Scientist: The target is a DUF177 domain-containing protein from Pseudobutyrivibrio: MKISIKDITSLTDASKKFAGSCDIKDFSYLGSEFSINHIEPFEVVLSMIGNGKLHITFDTESTISGACDRCLTEVTFKVPVSVDETIQVTDGEVVPDEELGPYSFIDGEDILVDELILNEILVNFPAKILCQDDCKGICPVCGKNRNIEACGCDDTVLDPRMAQFLDVFNSFKEVK

The starting design is a 71-residue minibinder: GRRRRPFVTEDDDGNRYNFIIKGDDVYLLQKYVLAPVEHRYDDDGNLVAFWDDGDDERRAIIPKEILELLQ

Folding the sequences together gives this model.
């Protein structure tokens, strides 16, 4: 979705609302593929707030699917999208930020709503994608999904030989 | 805030590259793909990012002044 700034920049201290939409279906995050299943209905509010400043605001929520980080089953999760941007407009044109330069969501006189949404999703992306908080993952011995059924494989964290050494060591310290 | 704002560069052909800097990590956002890129700092403190674009190696310089504003 694109919104032309020409719809608002000819007005002083004006506000306009646009029905929001997102055309992005899929994206890649750090080598993994994700799908945007749903974006909650939203409105993009454009406001001229004085001194040539254009205020861009909207709030929504994305529903995203991908693979669990531990067991690789499909999971669905939500990422909030909250946009609050202010840009400078002079003579009907967007001025790049004096210090930081061009805006990623501006293409000529167009506001790229999809870029604003994707940036919010990527910035607010969860550190771990799990099917459940206590996902047991895939057994490293047999490859079975431990959340479905215990596999009976011996997968203790400690090597049994190392545990025996610790017991002997501790016994030696107690004799003293 | 500013730490999450993509830094935008353009090449001579008008292609735009969106870099997201997060702590010590640098990411390139291109056509709905966010991927880490290798980076180093030059003698002046500018960040030099490196990535592959097909068979071509690419690089971009992010000025020290920009990095300071994003932190």
């Amino acid at each position: 979705m694109k919104i032309s700034i020409k719809d608002i920049t000819s007005l002083t201290d004006a506000s306009k609302k646009f029905a929001g939409s997102c055309d992005i279906k899929d994206f890649s995050y750090l080598g993994s593929e994700f799908s945007i299943n749903h974006i909650e209905p939203f409105e993009v509010v454009l406001s001229m707030i004085g001194n040539g400043k254009l205020h861009i605001t909207f709030d929504t929520e994305s529903t995203i699917s991908g693979a669990c980080d531990r067991c690789l089953t499909e999971v669905t999760f939500k990422v909030p999208v909250s946009v609050d941007e202010t840009i400078q407009v002079t003579d009907g044109e967007v001025v790049p930020d004096e210090e930081l330069g061009p805006y990623s969501f501006i293409d000529g006189e167009d506001i790229l709503v999809d870029e604003l949404i994707l940036n919010e999703i990527l910035v607010n992306f969860p550190a771990k994608i799990l099917c459940q908080d206590d996902c047991k993952g895939i057994c490293p011995v047999c490859g079975k999904n431990r959340n479905i059924e215990a596999c009976g494989c011996d997968d203790t964290v400690l090597d049994p030989r190392m545990a025996q050494f610790l017991d002997v060591f501790n016994s030696f310290k107690e004799v003293k | 805030g500013r730490r999450r704002r993509p830094f935008v560069t353009e090449d001579d052909d008008g292609n735009r590259y969106n870099f997201i800097i997060k702590g010590d990590d640098v990411y390139l956002l291109q056509k709905y793909v966010l991927a880490p890129v290798e980076h180093r700092y030059d003698d002046d403190g500018n960040l030099v990012a490196f990535w592959d674009d097909g068979d071509d190696e690419r690089r971009a310089i992010i000025p020290k002044e920009i990095l300071e504003l994003l932190q």

Where do they meet?

Colleague: The site spans a target helix bearing Leu118, Leu122 and Val123, a strand from Asp26 to Tyr29 with Ile24 and Leu30 nearby, and a loop region from Asp97 to Ile106. All structures and outcomes here are computed, not measured.

Scientist: Our baseline is always the best design so far. Is R5K/R16Q an improvement?

Colleague: No, it's predicted to be a large step backward. In the baseline, the binder's loop residue Arg5 rests on the target's Leu100, and its strand residue Arg16 hydrogen-bonds to the backbone of the target's Tyr103 and Ile106. The variant has no reliable pose. The shorter side chains may lack arginine's reach and hydrogen-bonding capacity.

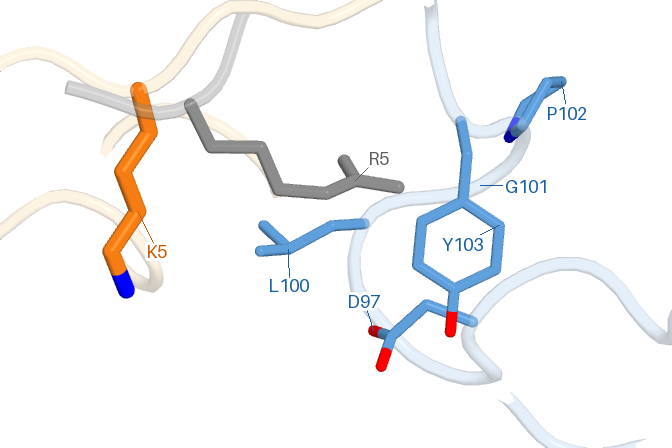
R5K laid onto the earlier pose near the target's Leu100 and Tyr103, with the old side chain gray, the new one orange and target residues blue. The close-ups each come from a single predicted structure, whose polar contacts are dashed; a bond that most other predictions lack is treated as absent in the text.

Scientist: Does N18A/V33R make the binder less effective?

Colleague: Yes, less effective in the prediction. The binder's position 18 is marginal before and after. Its strand residue Val33 sits against the target's Ser28, but Arg33 meets the target's Leu100 and hydrogen-bonds to Tyr103 in a different pose. A long, charged side chain may not suit the original arrangement.

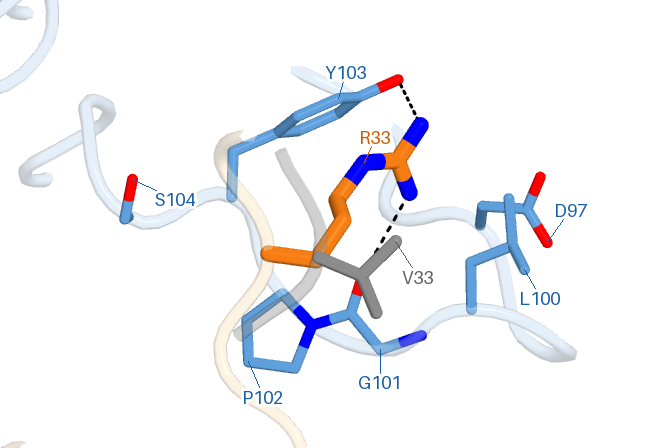
V33R near the target's Leu100 and Tyr103, with the old binder laid onto the new pose.

Scientist: Does R2Y/Y32S bind less well than the baseline?

Colleague: Yes, less well by prediction, with no dependable pose. The binder's Arg2 has no stable contact to lose. Its loop residue Tyr32, however, lies against the target's Ile24, Phe27 and Leu118 and makes a backbone hydrogen bond with Ser28. Serine is probably too small to cover that hydrophobic patch.

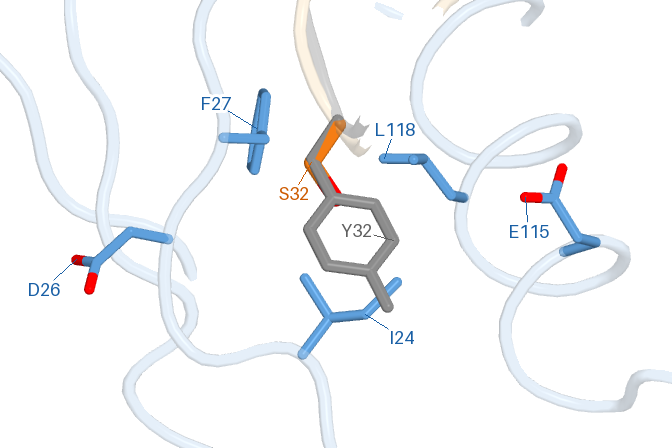
Y32S beside the target's Ile24, Phe27 and Leu118.

Scientist: I need something at least as good as the baseline. Does F7Y/E65R clear that bar?

Colleague: Yes, it's predicted to surpass it, and becomes the baseline. The binder's strand position 7 only grazes the target's Leu100 with either ring. On the binder's helix, Glu65 has no steady partner, whereas Arg65 hydrogen-bonds to the backbone of the target's Glu99. The binder's Pro6 also gains contact with the target's Asn119. A positive charge plausibly suits this acidic loop, though the replacements aren't separated.

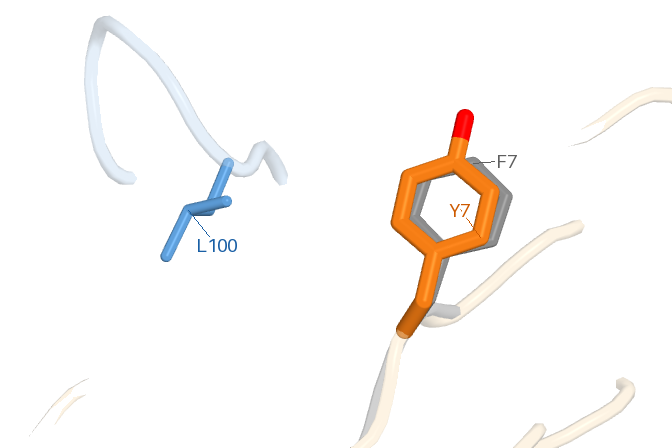
F7Y beside the target's Leu100.

Scientist: Does R2K/V33T improve on the new baseline?

Colleague: No, it's predicted to be on par, so the baseline stays. The binder's Arg2 now forms salt bridges with the target's Asp97 and Glu99 and touches Leu100. Lys2 loses all that, suggesting these contacts are dispensable. The binder's Thr33, shaped much like valine, still sits against the target's Ser28.

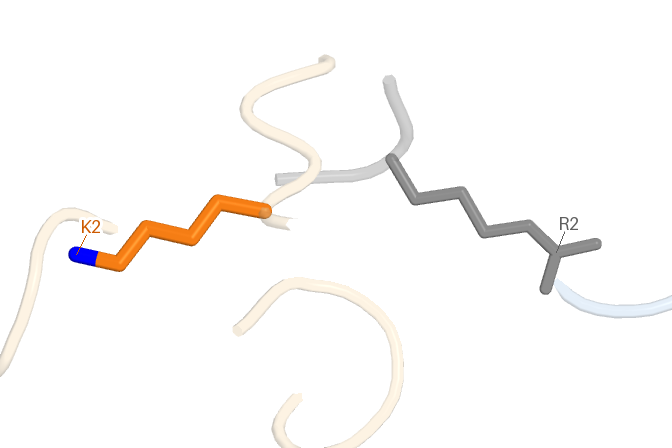
R2K, with the old binder laid onto the new pose and no target residue close enough to draw.

Scientist: Is the binder less effective with I20L/I66A?

Colleague: No, it's predicted to be more effective, and both replacements carry forward. On a binder strand, Ile20 only brushes the target's Asn119, while Leu20 settles against Leu122, a good hydrophobic match. On the binder's helix, Ala66 gives up most of Ile66's contact with the target's Leu100, and neighboring Arg65 gains a salt bridge to the target's Glu99. The smaller residue may make room for that pairing.

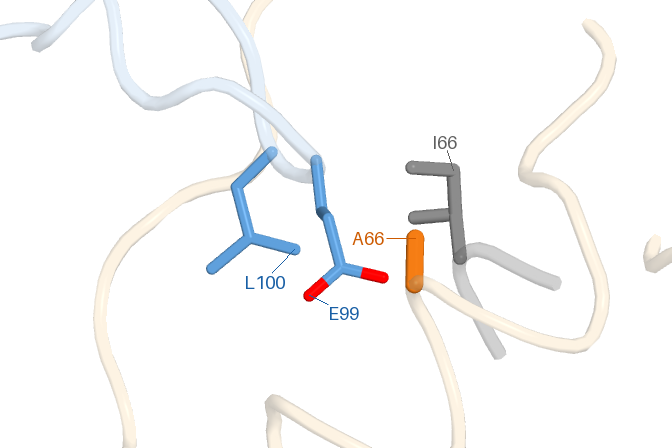
I66A near the target's Glu99 and Leu100.

Scientist: Does L29A/R65Q bind less well?

Colleague: Yes, the computed binding is weaker. The binder's strand residue Leu29 nestles against the target's Leu118 and Leu122, but alanine hardly reaches Leu122. Neutral Gln65 loses the salt bridge to the target's Glu99. Either loss could matter, and new bonds from the binder's Arg4 to the target's Asn119 and Glu120 evidently don't compensate.

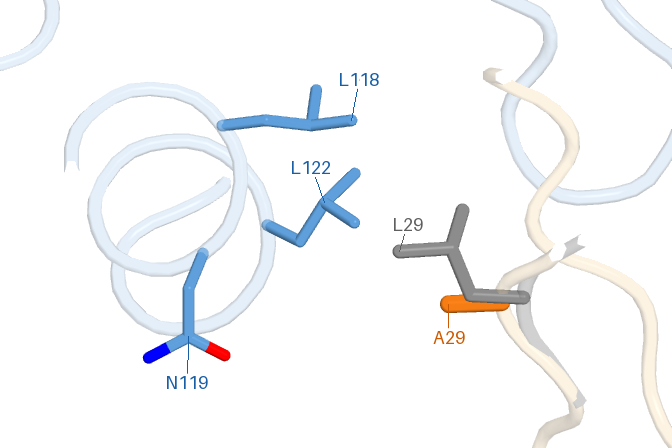
L29A facing the target's Leu118 and Leu122.

Scientist: Does L29K/L34F at least match the baseline?

Colleague: No, it's predicted to fall short. The binder's Lys29 keeps both leucine contacts and adds a salt bridge to the target's Glu115. Its strand residue Phe34, like Leu34, lies against the target's Tyr29 and Leu122 and makes backbone hydrogen bonds with Ser28 and Leu30. Contacts alone don't explain the decline. A charge beside leucines, or a bulkier ring, may carry a cost.

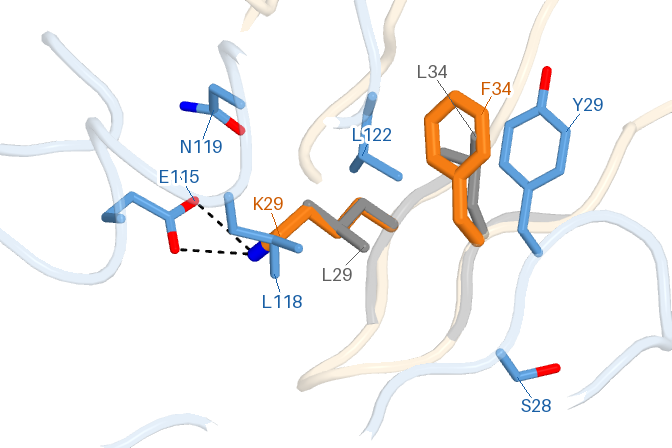
L29K/L34F near the target's Tyr29, Glu115, Leu118 and Leu122.

Scientist: Is Y32D/L69F an improvement?

Colleague: No, it's a major setback in the prediction, leaving no reliable pose. The binder's Asp32 offers a short, charged group to the hydrophobic patch that tyrosine covers, close to the target's acidic Asp26. On the binder's helix, Leu69 rests against the target's Glu99 and Leu100, where phenylalanine may fit poorly.

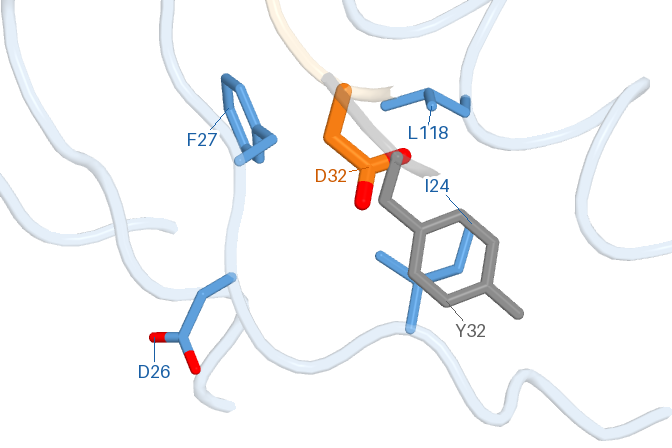
Y32D near the target's Ile24, Asp26, Phe27 and Leu118.

Scientist: Does V33T/R58K make the binder less effective?

Colleague: No, it's expected to be equally effective, and the baseline stands. Threonine again preserves the contact with the target's Ser28, so a small branched residue seems sufficient. The binder's strand position 58 has no lasting target contact either way.

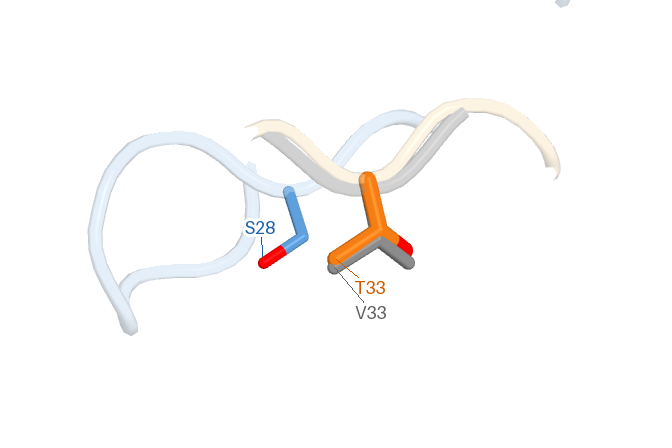
V33T beside the target's Ser28.

Scientist: Does Y32R/E38D bind less well?

Colleague: No, just as well by prediction, though it doesn't displace the baseline. The binder's Arg32 keeps tyrosine's contacts with the target's Ile24, Phe27 and Leu118, and the backbone bond to Ser28. Its long carbon chain apparently substitutes for the ring, so reach may matter more than aromaticity. The binder's position 38 engages nothing on the target.

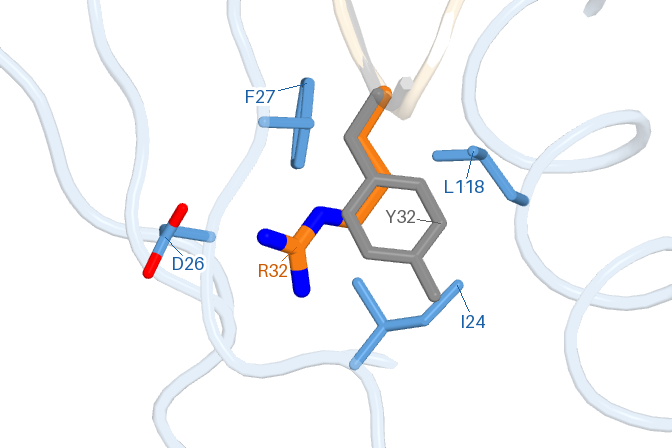
Y32R beside the target's Ile24, Phe27 and Leu118.

Scientist: Does Y32V/A66L meet the baseline's standard?

Colleague: No, it's predicted to fall far short, with no convincing pose. Valine at binder position 32 is hydrophobic but probably too short to span the patch. The binder's Leu66 also restores bulk where alanine only skims the target's Leu100, so either could be responsible.

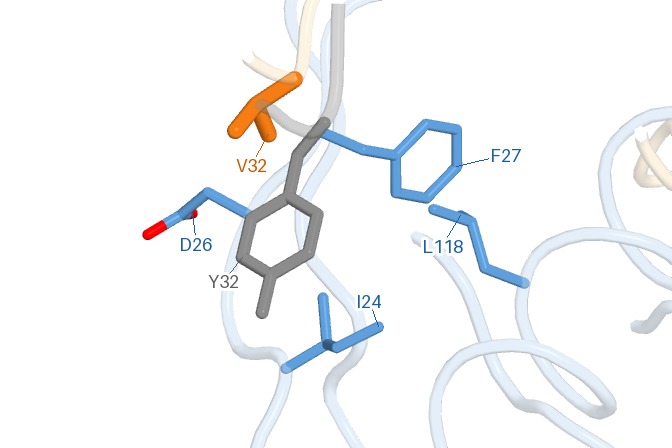
Y32V laid onto the earlier pose near the target's Ile24, Phe27 and Leu118.

Scientist: Is V48I/R65S an improvement?

Colleague: No, the prediction is much worse. The binder's strand position 48 makes no steady target contact with either residue. Its Ser65 hydrogen-bonds to the target's Glu99 but loses arginine's packing and salt bridge, while its Arg4 gains a hydrogen bond to the target's Asn124. The lost charge pairing is the likelier cause, though an effect on the binder's fold remains possible.

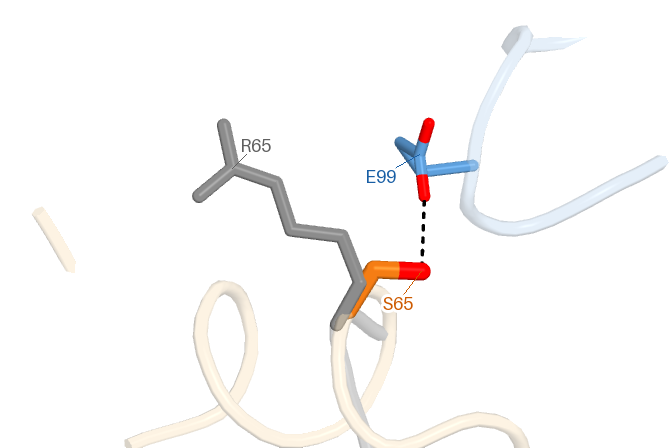
R65S near the target's Glu99, with the old binder laid onto the new pose.

Scientist: Does R5H/L20V leave the binder less effective?

Colleague: Yes, far less effective, as modelled. The binder's Arg5 now hydrogen-bonds to the backbone of the target's Leu100, Gly101 and Pro102. His5 keeps arginine's packing against the target's Leu100 and Tyr103 and adds Phe105, but loses those bonds. The binder's Val20 loses the target's Leu122 and just grazes Asn119, as isoleucine does. Both isoleucine and valine branch near the backbone, which may keep them from reaching as leucine does.

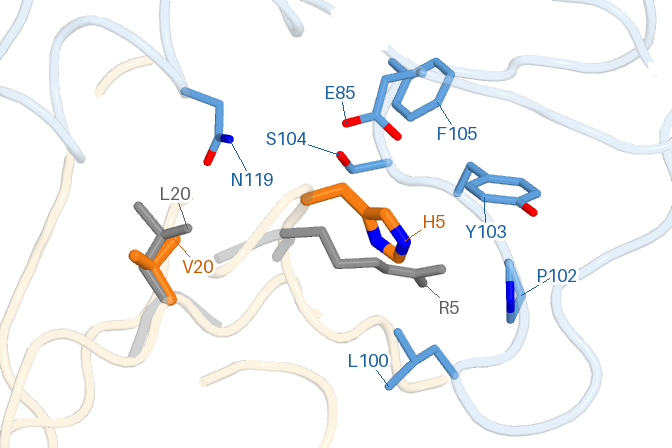
R5H/L20V near the target's Leu100, Tyr103, Phe105 and Asn119.

Scientist: Does R3M/Y7N bind less well?

Colleague: Yes, it's predicted to bind much less well, and no pose is trustworthy. The binder's loop residue Arg3 has no stable contact and its Tyr7 only brushes the target's Leu100, so the contacts don't explain this. Perhaps the ring supports the binder's own structure, or Arg3's charge helps near an acidic target.

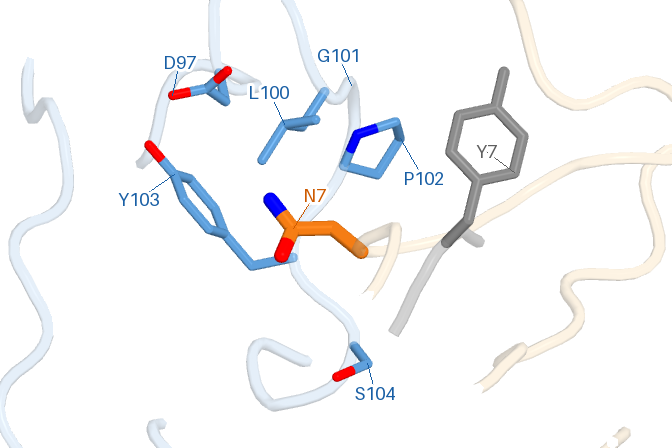
Y7N near the target's Leu100, Pro102 and Tyr103.

Scientist: Is R3L/L29T at least as good as the baseline?

Colleague: No, it misses by a wide predicted margin. The binder's position 3 still has no steady partner. Its Thr29, smaller and more polar than leucine, loses the target's Leu118 and scarcely meets Leu122. The pose shifts, bringing the binder's Leu20 onto the target's Val123 and its Pro36 onto the target's Leu30, apparently without making up the loss.

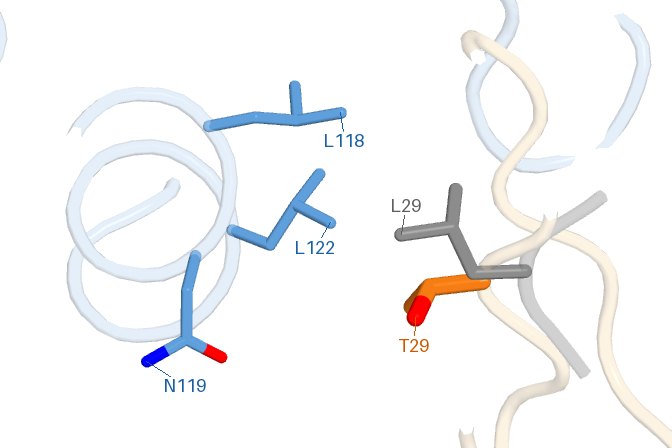
L29T facing the target's Leu118 and Leu122.

Scientist: Is R16Y/L29K an improvement?

Colleague: No, it's a large predicted step backward, with no reliable pose. Tyrosine at binder position 16 probably can't reproduce arginine's bonds to the backbone of the target's Tyr103 and Ile106. The binder's Lys29 again puts a charge by the target's leucines. It keeps a pose when paired with L34F, which points toward position 16 without isolating it.

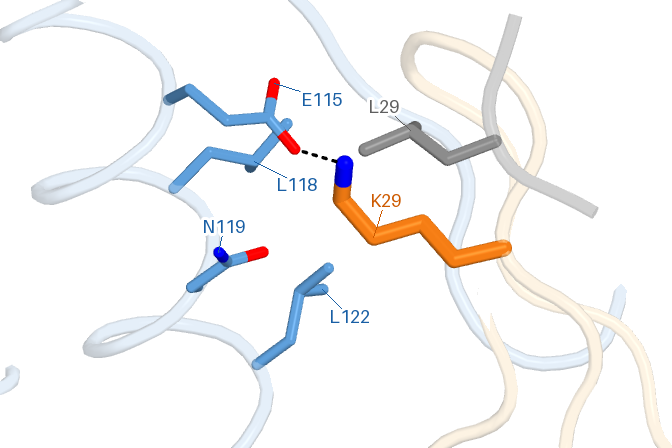
L29K near the target's Glu115, Leu118 and Leu122.

Scientist: Which design is best overall?

Colleague: The one carrying F7Y/I20L/E65R/I66A, with a confidently modelled interface and far better predicted binding than the start: GRRRRPYVTEDDDGNRYNFLIKGDDVYLLQKYVLAPVEHRYDDDGNLVAFWDDGDDERRAIIPKRALELLQ

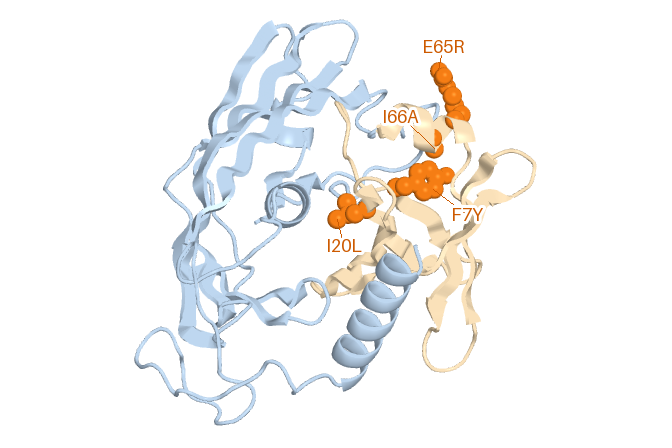
The final complex, with the target pale blue, the binder pale orange and side chains that differ from the start as orange spheres.

Scientist: So what does this target want from a binder?

Colleague: The predictions favor leucines at binder positions 20, 29 and 34 against the target's helix, around Leu122. Binder position 34 also pairs its backbone with the target's Ser28 and Leu30. Position 32 appears to need a long side chain, tyrosine or arginine, across the target's Ile24, Phe27 and Leu118, with a small branched residue next to it at 33.

Along the target's loop, they favor binder arginines at 5 and 16 for backbone hydrogen bonds and at 65 for a salt bridge to Glu99, with alanine at 66, leucine at 69 and an aromatic ring at 7.

They disfavor short residues at binder position 32, small or charged ones at 29, arginine at 33, and giving up the arginines at 5, 16 or 65. Since the replacements come in pairs, each preference is an inference, and extra contacts alone don't guarantee better predicted binding.